Designing a minibinder against a Selaginella moellendorffii PRORP domain protein

The target is the pentacotripeptide-repeat region of PRORP domain-containing protein from Selaginella moellendorffii.

Target sequence: MSYKDIRAWSAIVAAYSQNGHLSYSKKLFDEIPEPNVYSWTTLLQGYAENGCEEVAIELFQEMDLSGVEPDEVTFLGLLTALCQVGKLEDCLIQFASMSERGLRPSSEHYCCMVDALGRSGQVGEAERIINLLKRSPDSGAVEGRDAAWFTLLGACRSQGDVHLGARAAANATSYKNHQKLYRLLHNLYAGS

Starting binder sequence: GPSRLAYKYARHLDRQYELYQEAYARAVRSGKASERRIERLYKQVEQGERRRQRYARLLEAAER

Structure prediction before any mutation:
């Protein structure tokens, strides 16, 4: 297979993965002689998005040990998978490791951490994470911060933390999220 | 003193370093890995060692 076809192969891998044909996706991937970051990440995302989160976590380790360095997008897939399976400590460990690899977390990475902490009932820690995002010049646009506050508001609803939920709502300031914000607030005060 | 998570992270770095060493050794021993792959794996071993040692010093300082 020509290396010039890696983009096409990865698109086919993604298509099979998105439709739940993970075995075919893996078989096609295995025919790639030297998979690059894009090929690995596409496969990992397919498994993570189709209910095979633990395989996605294993694929991350295989990628890393193969000598192909994971990038920011790869880590987002890993963190999402770890959050879904409830492995909070591993999620924190992998998030911390990003900086030592020279990778800078984006707003999506922070939202994933807020979600992981919120699911574990640690909503106060999640608020601290969002406040770190405010100080990052590369945290992305207002949209990224608002998404993190909306994620925290959702967690506060699940935990019944009305006071923190009110603070999260007050900090979400994008017009694009106003309808979602009012729905979440309504649900929080309705008690479920 | 350092948190339980801080010690767990140190163990993670130790394990990562061990796994990089094993991957590198296997690739060299096979005789079939490309020079580019061997170089990448060697770089990972070096980086893993550096991260482990740096964090061990930080952890030791925090214990004081």
């Amino acid at each position: 297979m020509s290396y010039k076809d890696i983009r096409a192969w990865s698109a086919i891998v993604a298509a099979y993965s998105q439709n739940g044909h993970l075995s075919y996706s893996k078989k096609l991937f295995d025919e790639i002689p030297e998979p690059n970051v894009y090929s690995w990440t596409t496969l990992l995302q397919g498994y993570a998005e189709n209910g095979c989160e633990e395989v996605a976590i294993e694929l991350f380790q295989e990628m890393d040990l193969s000598g192909v360095e994971p990038d920011e997008v790869t880590f987002l897939g890993l963190l999402t998978a770890l959050c879904q399976v409830g492995k909070l400590e591993d999620c924190l460990i992998q998030f911390a490791s990003m900086s030592e690899r020279g990778l800078r977390p984006s707003s999506e990475h922070y939202c994933c951490m807020v979600d992981a902490l919120g699911r574990s009932g640690q909503v106060g820690e999640a608020e601290r994470i969002i406040n770190l995002l405010k100080r990052s010049p590369d945290s992305g646009a207002v949209e990224g911060r608002d998404a993190a506050w909306f994620t925290l508001l959702g967690a506060c609803r699940s935990q019944g933390d009305v006071h923190l939920g009110a603070r999260a709502a007050a900090n979400a300031t994008s017009y694009k999220n106003h309808q979602k914000l009012y729905r979440l607030l309504h649900n929080l005060y309705a008690g479920s | 003193g350092p948190s339980r998570l801080a010690y767990k992270y140190a163990r993670h770095l130790d394990r990562q370093y061990e796994l990089y060493q094993e991957a590198y050794a296997r690739a060299v021993r096979s005789g079939k890995a490309s020079e580019r792959r061997i170089e990448r794996l060697y770089k990972q071993v070096e980086q893993g060692e550096r991260r482990r040692q740096r964090y061990a010093r930080l952890l030791e300082a925090a214990e004081r």

The structures and outcomes described here all come from computational predictions, not measurements.

1. Problem: Binder leucine 41, resting against target Ser66, changes to arginine, and arginine 54, with no steady contact, to histidine. How does this variant compare with the start? Solution: It is a large predicted loss, so the start remains the current lead. No reliable pose emerges; a long, charged side chain may fit poorly beside Ser66, but either change could be responsible.

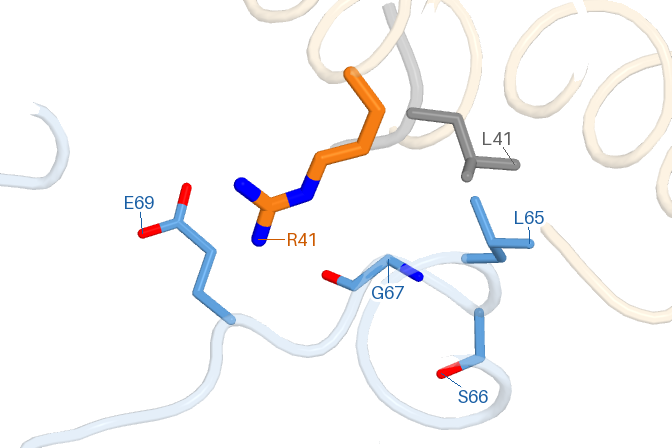
Leucine 41 to arginine, overlaid on the earlier pose near target Ser66 and Gly67, with the old side chain gray, the new orange and target residues blue. Only one of the repeated predictions is pictured each time, with dashes for its possible hydrogen bonds; some don't hold up in repeat predictions, and the text doesn't count them.

2. Problem: What follows from changing binder leucine 5 to tryptophan and glutamine 16 to histidine? Leu5 lies against target Leu92, while Gln16 grazes target Asp64 and Arg101. Solution: The variant comes out far behind in the prediction and cannot be placed with confidence. Tryptophan may be too bulky here, though its effect is not isolated.

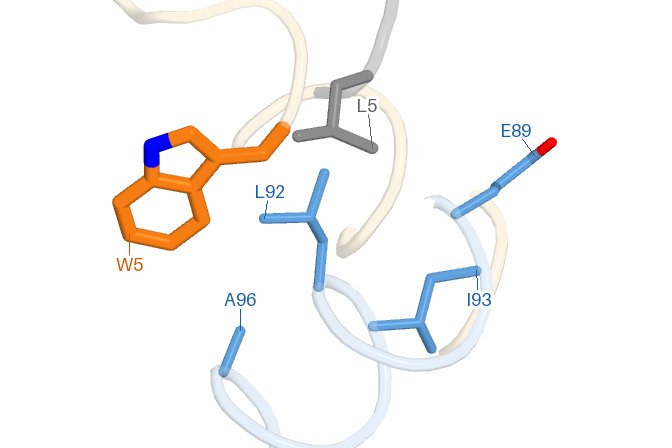
Leucine 5 to tryptophan, near target Glu89, Leu92 and Ile93.

3. Problem: Binder Arg4 forms a salt bridge with target Glu89, and Leu19 touches target Leu65. What if arginine 4 changes to leucine and leucine 19 to isoleucine? Solution: The pair is predicted to destabilize the complex greatly, leaving its arrangement uncertain. Losing the charge pair or moving the side chain's branch point could each be costly.

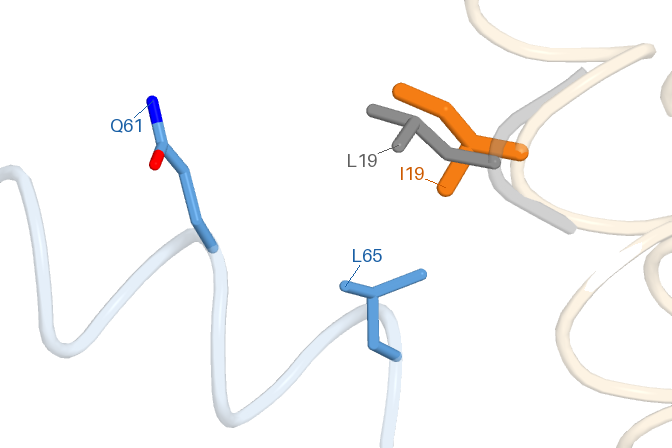
Leucine 19 to isoleucine, near target Gln61 and Leu65.

4. Problem: Binder histidine 12, against target Ile93, changes to tryptophan, and arginine 36, brushing target Glu34, to tyrosine. What happens? Solution: The result is a predicted loss. Trp12 keeps Ile93 and reaches target Ser97, and binder Arg51 gains contacts, but binder Tyr9 loses its hydrogen bond and packing with target Glu100. The large ring may disturb its neighbor, although Tyr36 could also contribute.

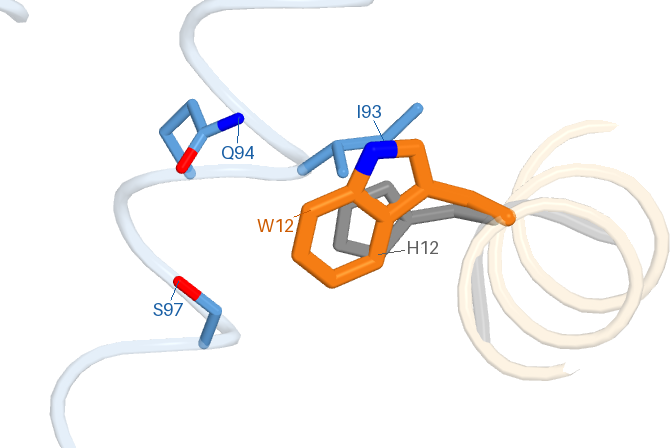
Histidine 12 to tryptophan, near target Ile93, Gln94 and Ser97.

5. Problem: How does binder arginine 36 to tyrosine fare alone, given that Arg36 only skims target Glu34? Solution: It comes out behind in the prediction. Tyr36 has no steady partner. The contacts explain little, though arginine may offer a loose attraction to the acidic glutamate.

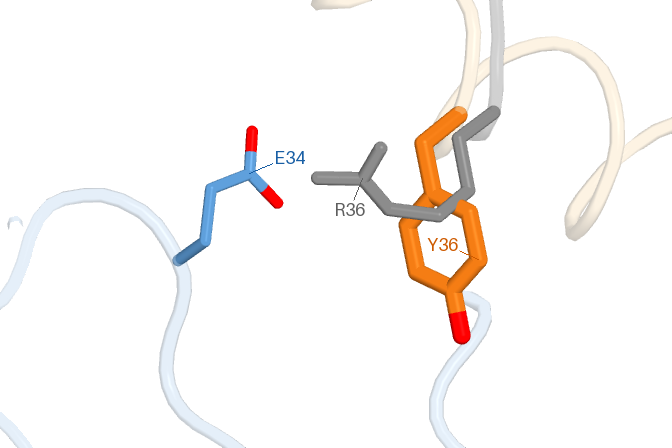
Arginine 36 to tyrosine, near target Glu34.

6. Problem: Binder Arg51 leans on target Glu100, close to the like charge of target Arg101. What does arginine 51 to isoleucine do? Solution: A large predicted loss follows, with no dependable pose. A long, positive side chain beside Glu100 probably matters more than relief from repulsion.

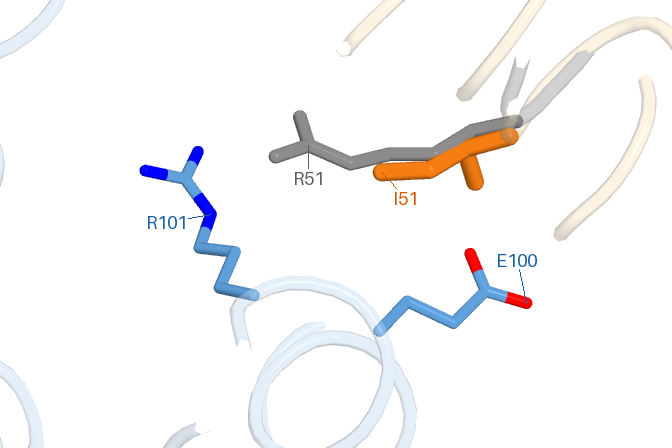
Arginine 51 to isoleucine, overlaid on the earlier pose near target Glu100 and Arg101.

7. Problem: Binder Lys8 pairs with target Glu89 and touches Ile93, while binder Arg40 meets target Gly67. What comes of lysine 8 to tyrosine with arginine 40 to leucine? Solution: The prediction puts this variant far behind, without a trustworthy placement. Removing positive charges, especially one in a salt bridge, plausibly suits this acidic surface poorly.

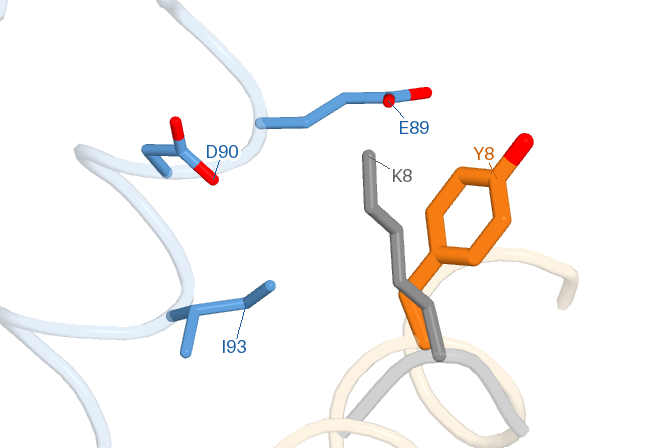
Lysine 8 to tyrosine, near target Glu89, Asp90 and Ile93.

8. Problem: Binder Ala23, in the first helix, lightly brushes target Leu65. What is the effect of alanine 23 to leucine? Solution: It is predicted to destabilize the complex severely. No convincing pose remains, suggesting that there is room only for a small side chain.

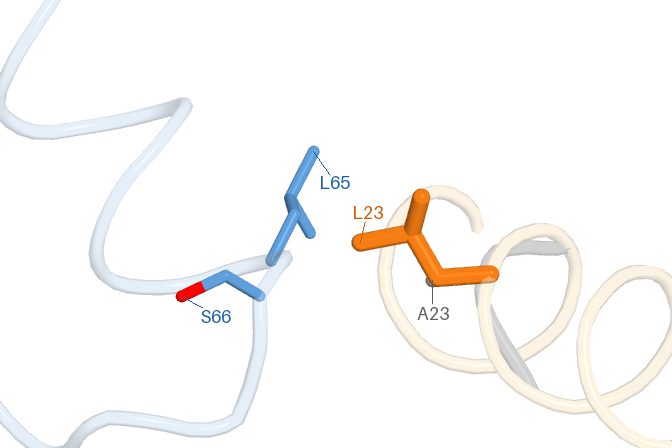
Alanine 23 to leucine, overlaid on the earlier pose near target Leu65 and Ser66.

9. Problem: Binder leucine 19, nestled against target Leu65, changes to asparagine. How does the variant fare? Solution: This is a predicted loss. Asn19 still touches Leu65, but a polar amide is probably a poorer partner for that hydrophobic side chain.

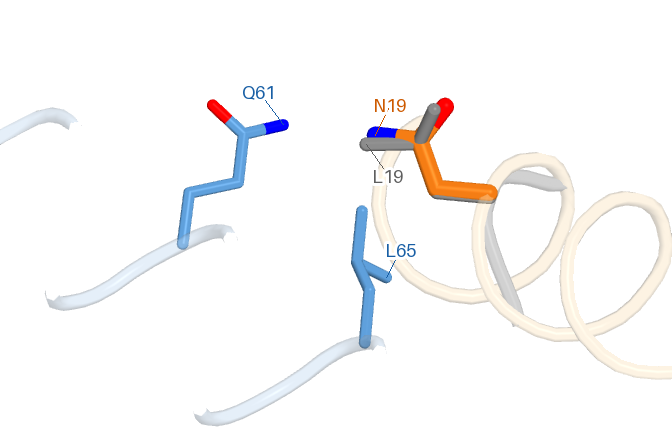
Leucine 19 to asparagine, near target Gln61 and Leu65.

10. Problem: In the binder's second helix, Arg37 hydrogen bonds to the target's Ser66 backbone, while Gln44 hydrogen bonds to target Asp64 and touches Gly67. What about arginine 37 to leucine with glutamine 44 to arginine? Solution: Together they bring a large predicted loss. Arg44 forms salt bridges with target Asp64 and Glu69, but Leu37 hardly reaches Ser66. The lost hydrogen bond, arginine's bulk or both may outweigh the new bridges.

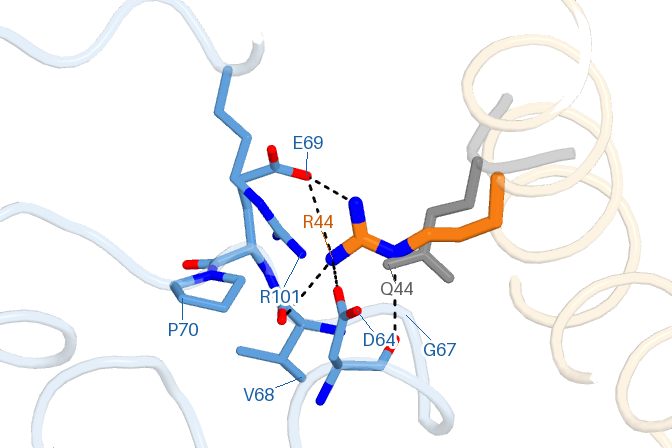
Glutamine 44 to arginine, near target Asp64, Gly67 and Glu69.

11. Problem: What if the only change is binder glutamine 44 to lysine, replacing the amide that contacts target Asp64 and Gly67? Solution: The variant comes out ahead in the prediction and becomes the current lead. Lys44 retains the Gly67 contact and a hydrogen bond to the Asp64 backbone, adding salt bridges with target Asp64 and Glu69. Their attraction apparently outweighs repulsion from target Arg101.

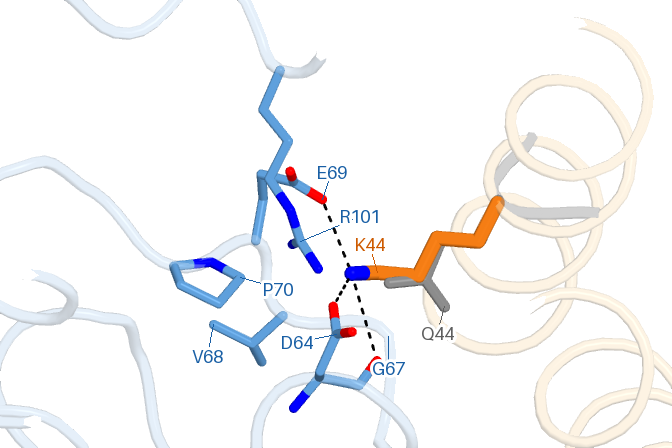
Glutamine 44 to lysine, near target Asp64, Glu69 and Arg101.

12. Problem: Binder arginine 29 changes to alanine and leucine 58 to isoleucine. Neither original residue steadily touches the target. What results? Solution: The prediction is essentially unchanged, and neither change is kept. The new residues also lack steady contacts, which likely explains the tie.

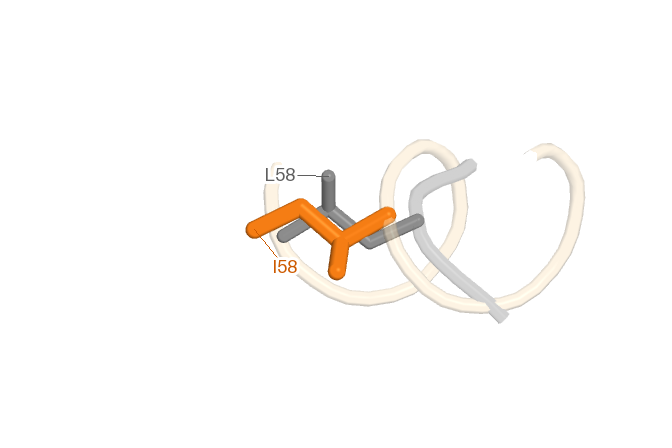
Leucine 58 to isoleucine, with no target residue close enough to draw.

13. Problem: In the current lead, binder Arg51 lies against target Glu100 and Arg101. How does arginine 51 to lysine compare? Solution: It falls behind in the prediction. Lys51 touches Glu100 and hydrogen bonds to its backbone, but leaves Arg101. Since isoleucine also loses, arginine's reach and broad tip may matter alongside its charge.

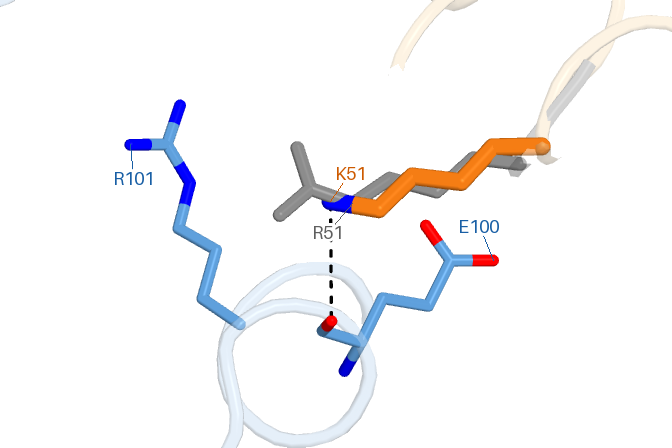
Arginine 51 to lysine, near target Glu100 and Arg101.

14. Problem: Binder Arg37 bonds to the target's Ser66 backbone, and Lys44 bridges target Asp64 and Glu69. What follows from arginine 37 to methionine with lysine 44 to arginine? Solution: The predicted loss is large. Arg44 keeps the bridges, but Met37 merely grazes Ser66, and binder Tyr9 and Tyr20 lose hydrogen bonds to target Glu100 and Arg101, respectively. These missing bonds may explain the result, though neither change is isolated.

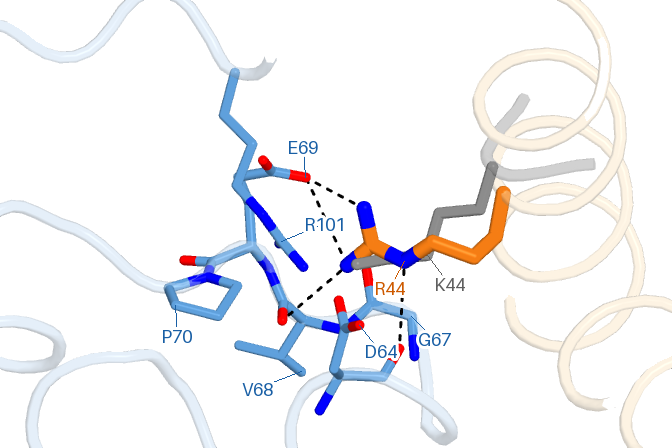
Lysine 44 to arginine, near target Asp64, Val68 and Glu69.

15. Problem: Binder lysine 44, paired with target Asp64 and Glu69, changes to arginine, and tyrosine 55, skimming target Glu100, to glutamine. What is the outcome? Solution: This combination is predicted to destabilize the complex strongly. The binder shifts, Arg44 keeps Glu69 but loses Asp64, and Gln55 has no steady contact. Every Arg44 variant loses heavily, hinting at a poor fit, although each carries a second change.

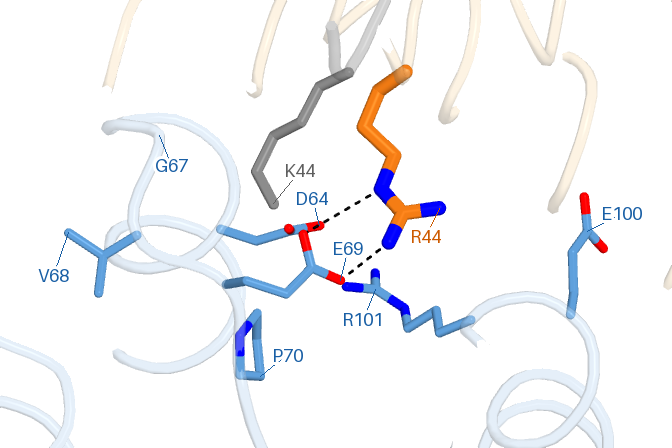
Lysine 44 to arginine, near target Asp64, Glu69 and Arg101.

16. Problem: Binder His12 touches target Ile93, and Arg37 bonds to the target's Ser66 backbone. What do histidine 12 to phenylalanine and arginine 37 to glutamine produce? Solution: They give a predicted gain, making this the current lead. Phe12 contacts target Ile93 and Gln94, while Gln37 preserves the backbone hydrogen bond. A nonpolar ring smaller than tryptophan may suit Ile93, but the credit belongs to the pair.

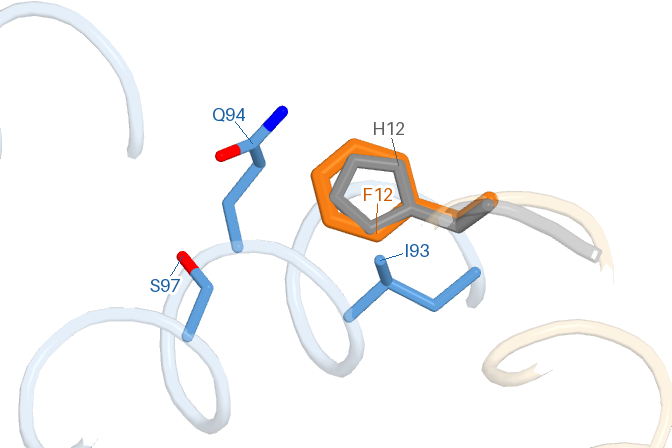
Histidine 12 to phenylalanine, near target Ile93, Gln94 and Ser97.

The best design overall carries histidine 12 to phenylalanine, arginine 37 to glutamine and glutamine 44 to lysine. It comes out ahead of the start in the prediction, with a confidently modelled interface.

Final binder sequence: GPSRLAYKYARFLDRQYELYQEAYARAVRSGKASERQIERLYKKVEQGERRRQRYARLLEAAER

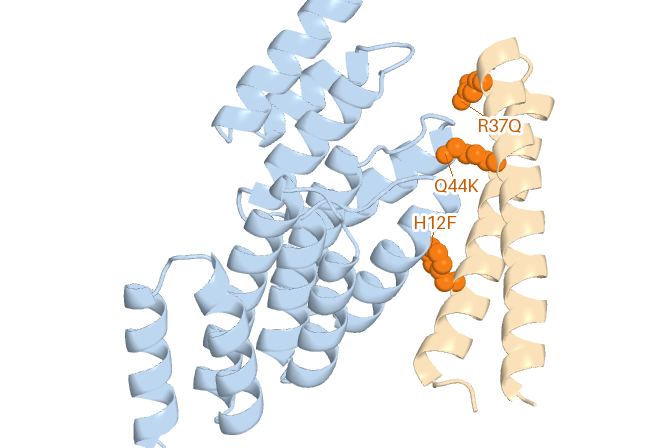
The final complex, with the target pale blue, the binder pale orange and side chains that differ from the start as orange spheres.

Along the binder's first helix, the predictions favor positive Arg4 and Lys8 beside target Glu89, and nonpolar Leu5 and Phe12 around target Ile93. Binder Leu19 and a small Ala23 cover target Leu65. Binder Tyr9 hydrogen bonds to target Glu100, and Tyr20 to target Asp64 and Arg101, though no variant tests either tyrosine.

Along the second helix, they favor a hydrogen bond donor at position 37 for the target's Ser66 backbone, lysine at 44 for target Asp64 and Glu69, and arginine at 36 and 51, near target Glu34 and Glu100. They disfavor leucine's bulk at 23, a polar amide at 19 and the tested replacements of those arginines. Less certainly, because the changes come in pairs, they warn against tryptophan at 5 or 12, nonpolar residues at 37, and arginine at 41 or 44.